Nanobody design against sigma-70 region 4

A binder to this site on region 4 of Ruminococcus sigma-70 faces a mixed, largely helical surface, where aromatic and aliphatic side chains lie among acidic and other polar ones. It has to cover the greasy parts while giving partners to the polar groups it shields from water.

Target sequence: MDTGIPDTSRSASCDDKIISALINEFLDTLTQNKCDMFVKRYWYGESIEQIAKEMGFTNSKVKTTLHRTREGLRKFLEKKGVSP

Starting nanobody: QVQLQESGGGLVQAGGSLRLSCAASGTLRSVYDRGWYRQAPGKERELVASISRFGTTNYADSVKGRFTISRDNAKNTVYLQMNSLKPEDTAVYYCAVRKLDFFGPGSEPLYWGQGTQVTVSS

In silico complex, binder last:
């Protein structure tokens, strides 16, 4: 055994699991394109430019769509009792 | 909710081939990937192959070069083409869906099929 102390005391936050499930519920309400765009941006970490190229949209369209989708998510979470 | 139905299992001689299908109903928008798992008697269920929402595939080392996962989005169906089958591939095969997890390192499959038996005789 190496000399490092294993520190695995971190446990998953209950709030994180609830919020992740709510995000998935919100995503299930979106069109396929909006959902794919959101997932590329926020789960895969792709840039606006990369998303636009891959999906065949302008940078402006991607920015606008993501902004509106984030606002929709914020309102959805507020309705479910999750504070911003 | 997502419902999954496997088909295509059966008995086959070593060296033979089978193609498994997994049809899904319900909403798949929050899905991270779809995959095939297998469980032999007395063993833990193990990942065999997966395909992400954007087409990236992964395979267990024991099946690389012999098995191919693919999908047909229009039919909402995932396939596992199994070639050069060995007695060691004998197991119940399950299709499964993993959901995205925006705050965690990964997820366990959330939805499972009923399973389909694959038996490879020598």
């Amino acid at each position: 055994m190496d000399t490092g102390i294993p520190d695995t005391s971190r446990s998953a936050s209950c709030d994180d699991k609830i919020i992740s499930a709510l995000i998935n519920e919100f995503l299930d309400t979106l069109t396929q394109n909006k959902c794919d765009m959101f997932v590329k941006r926020y789960w895969y970490g792709e840039s606006i430019e990369q998303i636009a190229k891959e999906m065949g949209f302008t940078n402006s369209k991607v920015k606008t769509t993501l902004h509106r989708t984030r606002e929709g998510l914020r309102k959805f979470l507020e309705k479910k009792g999750v504070s911003p | 909710q997502v419902q999954l139905q496997e088909s295509g299992g059966g008995l086959v001689q070593a060296g033979g081939s089978l193609r498994l299908s997994c049809a899904a109903s319900g909403t798949l928008r929050s899905v991270y990937d779809r995959g095939w798992y297998r469980q032999a008697p007395g063993k833990e269920r193990e990942l065999v192959a997966s395909i992400s929402r954007f087409g990236t595939t992964n395979y267990a080392d024991s099946v690389k070069g012999r098995f191919t996962i693919s999908r047909d989005n229009a039919k909402n169906t995932v396939y596992l083409q199994m070639n050069s089958l060995k007695p060691e591939d004998t197991a119940v095969y399950y299709c499964a869906v993993r959901k995205l997890d925006f705050f965690g390192p990964g997820s366990e499959p959330l939805y499972w099929g009923q399973g389909t038996q694959v038996t490879v005789s020598s």

All structures here are modelled, and each outcome rests on a computed assessment of the interface, not on a measurement. Numbering runs sequentially along each chain, without an antibody scheme. Edits are always to the binder, and each design is compared with its parent, the best design so far.

With R29E in CDR1, the parent is predicted to remain the better binder. The arginine lies against target D28, L30, T31 and C35 and hydrogen bonds to the L30 backbone. The glutamate design has no reliable pose, but an acid plausibly loses that bond and repels D28.

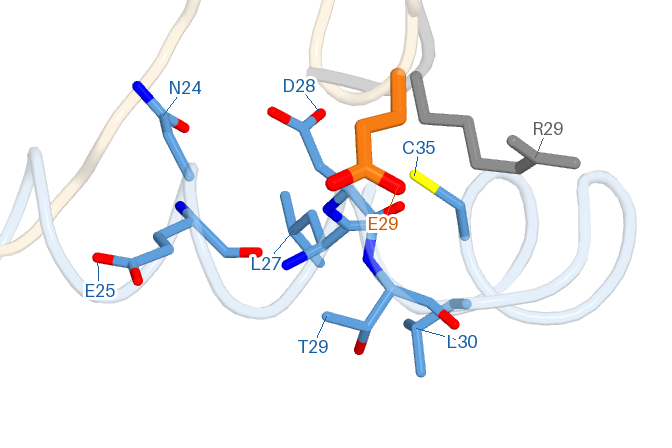
R29E overlaid on the parent's pose near target D28, L30 and C35, with the old side chain gray, the new one orange and target residues blue. Throughout, dashed lines are the polar contacts of just the one model drawn; some don't hold up in repeat predictions, and the text doesn't count them.

Against the target, the R29G form is expected to perform worse than the parent. Its placement is also uncertain. Glycine brings no charge, which suggests that simply losing the arginine's packing and hydrogen bond is costly.

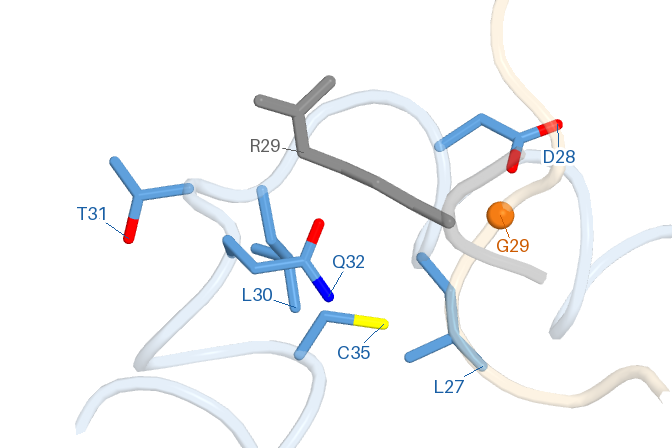
R29G overlaid on the parent's pose, with target D28, L30, T31 and C35.

In the presence of F102Y in CDR3, modelled binding appears diminished. The phenylalanine nestles among target I23, L27, F38, Y42 and W43. Tyrosine keeps only the I23 packing and a backbone hydrogen bond to target S20, and binder Y32 loses touch with W43. A hydroxyl at the ring tip probably suits this hydrophobic pocket poorly.

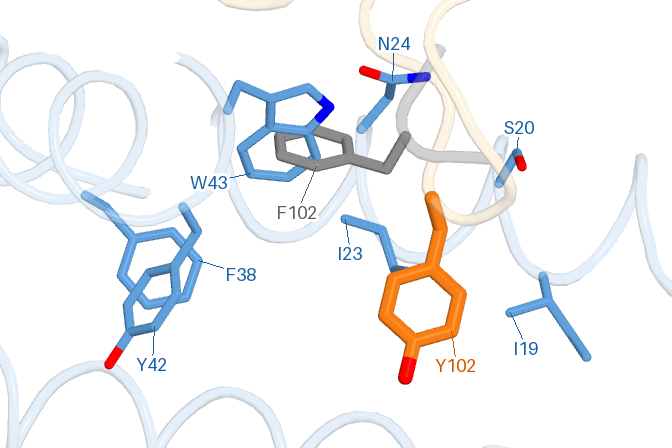
F102Y with target I23, F38, Y42 and W43.

If Y32V is made in CDR1, the parent is predicted to bind better. Both tyrosine and valine rest against target W43, so the contacts do not explain the drop.

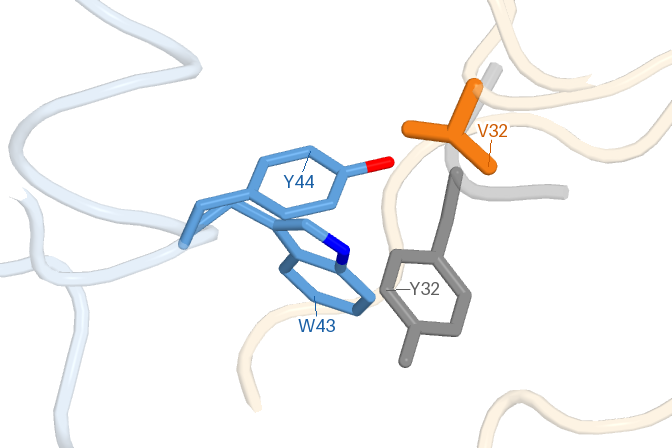
Y32V beside target W43 and Y44.

The S30N form, edited in CDR1, is expected to perform far worse than the parent. The serine sits against target N24 and hydrogen bonds to target D28 through both backbone and side chain. Asparagine yields no dependable pose, perhaps because its larger amide disturbs this close arrangement.

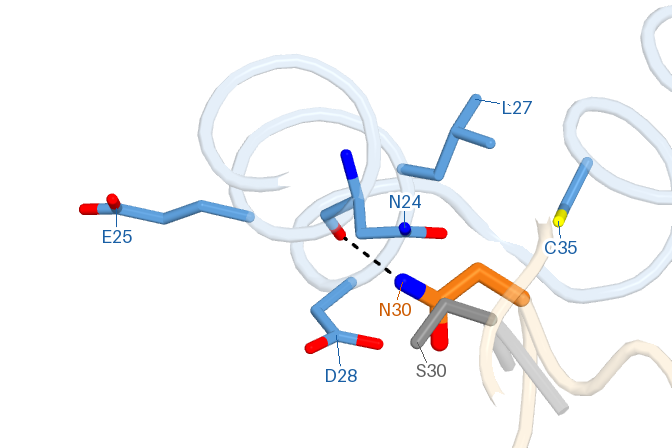
S30N among target N24, L27 and D28.

With F54W in CDR2, predicted binding weakens. The phenylalanine lies across target D36, V39, K40 and Y44. The larger indole may not fit there, though the complex is too uncertain to show this.

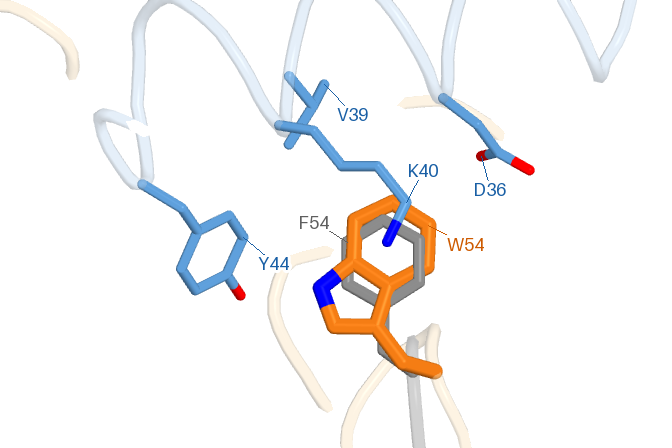
F54W with target D36, V39, K40 and Y44.

Y32G is predicted to leave the parent the stronger binder. It removes the side chain that meets target W43 and may loosen CDR1, but there is no trustworthy pose to check either idea against.

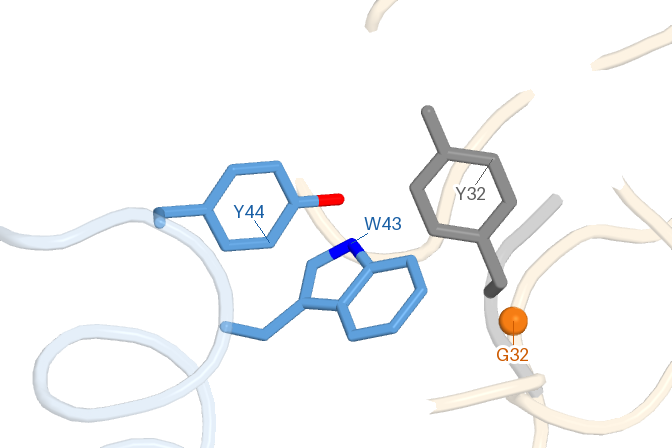
Y32G near target W43 and Y44.

Against the target, the L100E form, edited in CDR3, is expected to fare far worse than the parent. The leucine covers target V39 and W43 while its backbone hydrogen bonds to target N24. The new design cannot be placed with confidence, and the likely cause is the cost of burying a carboxylate against nonpolar surface.

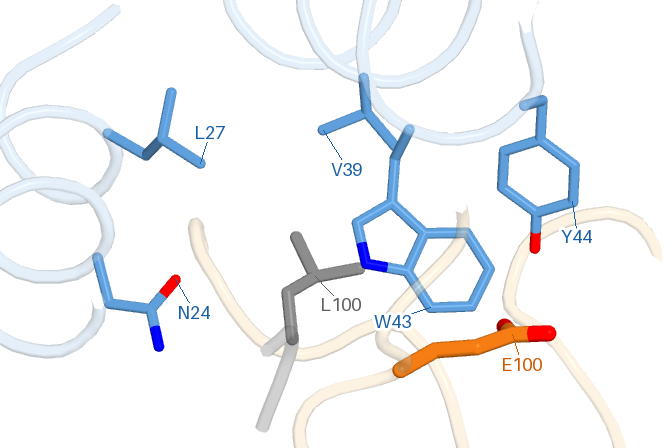
L100E overlaid on the parent's pose, with target N24, V39 and W43.

In the presence of R29Y, modelled binding appears greatly diminished. No convincing pose emerges. A stiff ring presumably cannot follow the arginine's path along target D28, T31 and C35 or reproduce its bond to the L30 backbone.

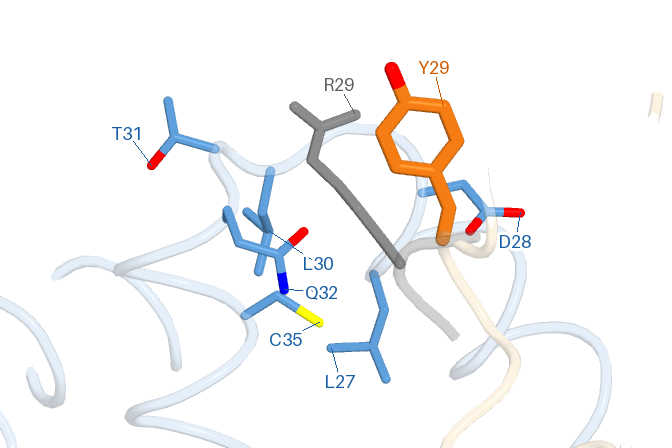
R29Y with target D28, L30, T31 and C35.

With F103L in CDR3, the parent is predicted to be outperformed. The phenylalanine touches target D16, I19, S20 and I23. Leucine keeps D16 and I19, and the backbone hydrogen bond to S20 passes from binder F102 to L103. The smaller residue may let the loop settle more comfortably, though the contacts offer no clear reason. This design becomes the parent.

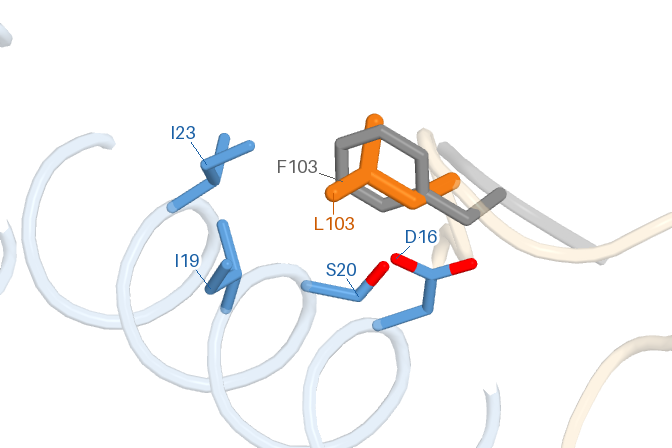
F103L beside target D16, I19, S20 and I23.

The F102W form is expected to bind better than this parent. Tryptophan retains the phenylalanine's pocket contacts, adds target I5, S20 and V39, and hydrogen bonds to target N24. It also takes back the backbone bond to S20, while binder D101 and L103 lose their bonds to that residue. The indole seems to fill the pocket more fully and, unlike tyrosine, to put its polar group within reach of a partner. The edit is carried forward.

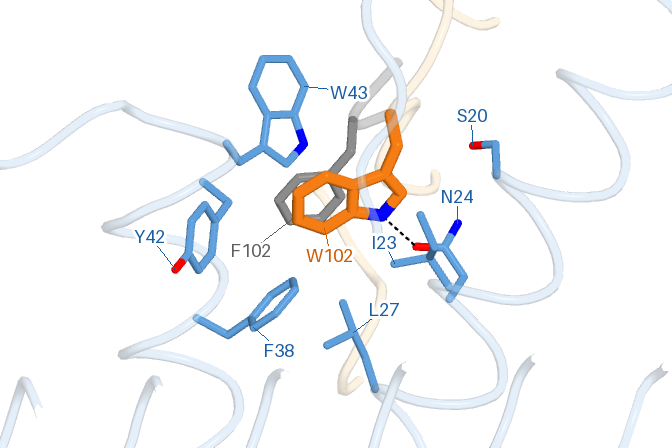
F102W among target I23, N24, L27, F38, Y42 and W43.

When R29T, S30R, S52P and F54Y are made together, predicted binding declines. Binder T29 hydrogen bonds to target D28 but lacks the arginine's reach to T31, Q32 and C35. Binder R30 replaces the serine's bonds to D28 with a salt bridge. In CDR2, P52 gives up a marginal contact with target Y44, while Y54 hydrogen bonds to target D36 but leaves V39 and Y44. Lost packing may outweigh the new polar contacts, but no single edit can be blamed.

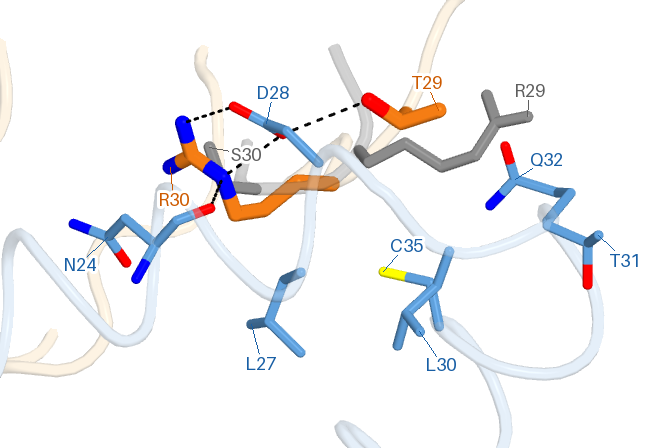
R29T and S30R with target N24, D28, T31, Q32 and C35.

If R53H is made in CDR2, the parent is expected to stay ahead. The arginine forms a salt bridge with target D36 and leans on V39, whereas the shorter, mostly neutral histidine only grazes D36 and Y44. The binder shifts, and its R29 loses packing against target D28, T31 and Q32. This suggests that the salt bridge helps hold the whole pose.

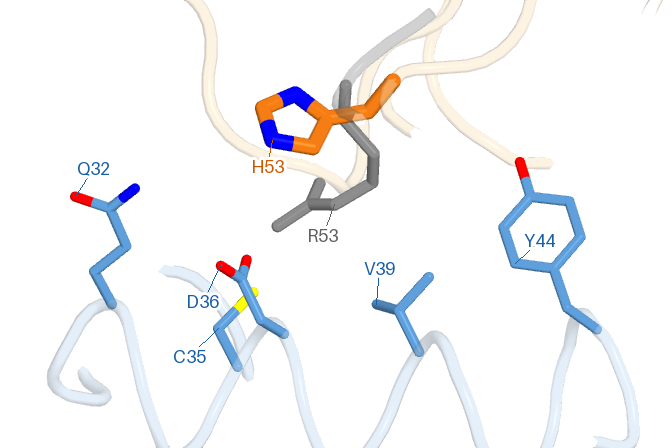
R53H near target D36, V39 and Y44.

Against the target, the S30G form is predicted to perform far worse than the parent. Glycine only brushes target N24 and D28, with the serine's hydrogen bonds gone, and binder R29 comes away from target T31. The small hydroxyl side chain appears to pin this stretch of CDR1 in place.

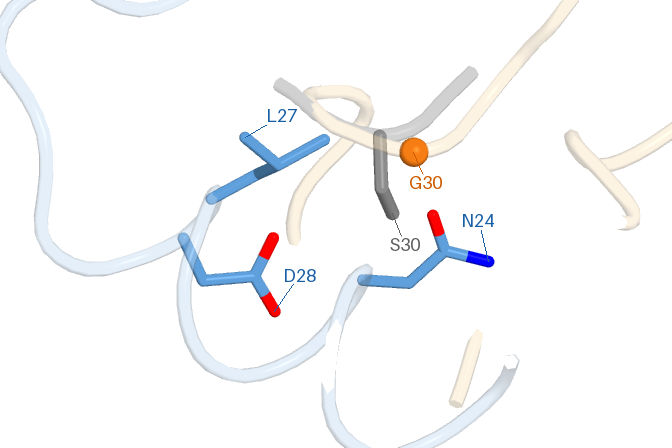
S30G with target N24, L27 and D28.

In the presence of L100Y, modelled binding appears enhanced. Tyrosine preserves the leucine's packing on target V39 and W43 and its backbone bond to N24. It adds packing and a hydrogen bond with target Y44, and a backbone bond to S20. A neutral ring with a polar tip probably suits this patch because it covers the nonpolar surface and finds a partner beyond it. This design is the new parent.

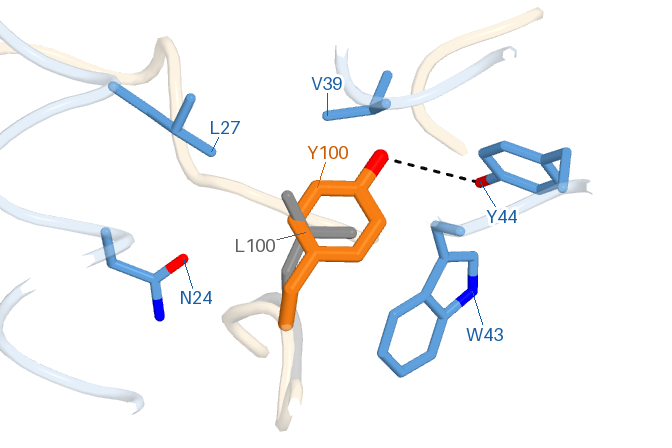
L100Y with target N24, V39, W43 and Y44.

With Y32K, L103G, P105S and L110A together, the parent is predicted to be surpassed. Binder K32 still meets target W43, but loses the contact with Y44 that the tyrosine makes in this parent. G103 gives up the leucine's packing on target D16 and I19 and only skims D16 and S20. Binder positions 105 and 110, both in CDR3, have no stable target contact before or after. The contacts do not explain the gain, and no edit can be credited alone. All are carried forward.

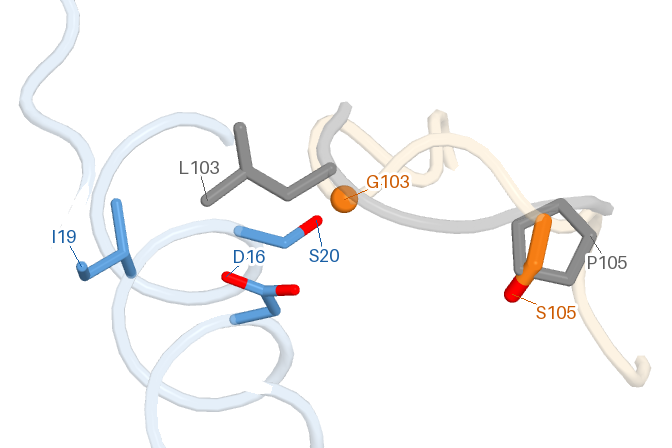
L103G and P105S with target D16, I19 and S20.

The S30N form of this parent is expected to bind less well. Asparagine hydrogen bonds to target D28 and the N24 backbone, but the serine's backbone bond to D28 is lost, as is binder T27's packing against D28. Serine's compact geometry seems to matter beyond its polarity.

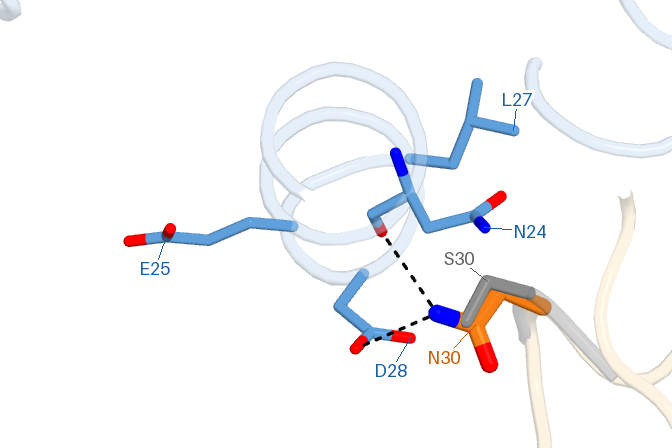
S30N beside target N24, L27 and D28.

The best design overall carries Y32K, L100Y, F102W, L103G, P105S and L110A. It has a confidently modelled interface and is predicted to bind far better than the starting nanobody.

Final sequence: QVQLQESGGGLVQAGGSLRLSCAASGTLRSVKDRGWYRQAPGKERELVASISRFGTTNYADSVKGRFTISRDNAKNTVYLQMNSLKPEDTAVYYCAVRKYDWGGSGSEPAYWGQGTQVTVSS

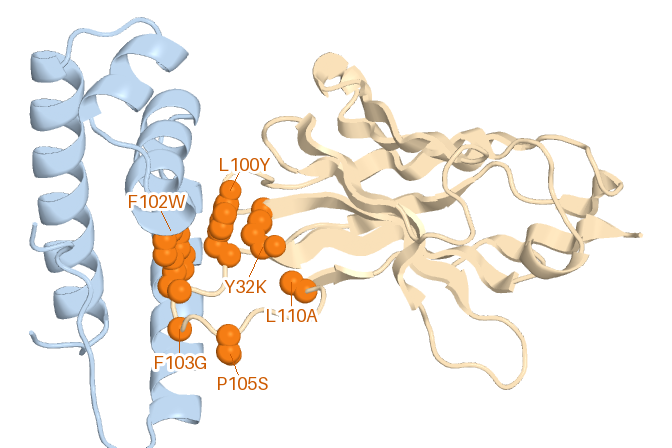
The final complex, with the target pale blue, the binder pale orange and side chains that differ from the start as orange spheres.

The predictions favor a binder with an aromatic core in CDR3. Tryptophan at binder position 102 fills the pocket of target I23, L27, F38, Y42 and W43 and bonds to N24. Tyrosine at 100 covers target V39 and W43 and bonds to Y44, and phenylalanine at 54 in CDR2 packs on the same patch.

Around that core, they favor polar partners for the target's acids. Binder S30 hydrogen bonds to target D28, R29 reaches the nearby backbone, and R53 forms a salt bridge with target D36. Binder K99 also pairs with D28, though no edit tests it. Position 103 does not appear to need a large side chain. At 32, tyrosine or lysine can meet target W43, although lysine is seen only alongside other edits.

The predictions argue against glutamate at 29 or 100, glycine at 29, 30 or 32, valine at 32, asparagine at 30 and histidine at 53. Aromatic rings have to be matched to their place, since tyrosine at 29 or 102 and tryptophan at 54 are all expected to weaken binding.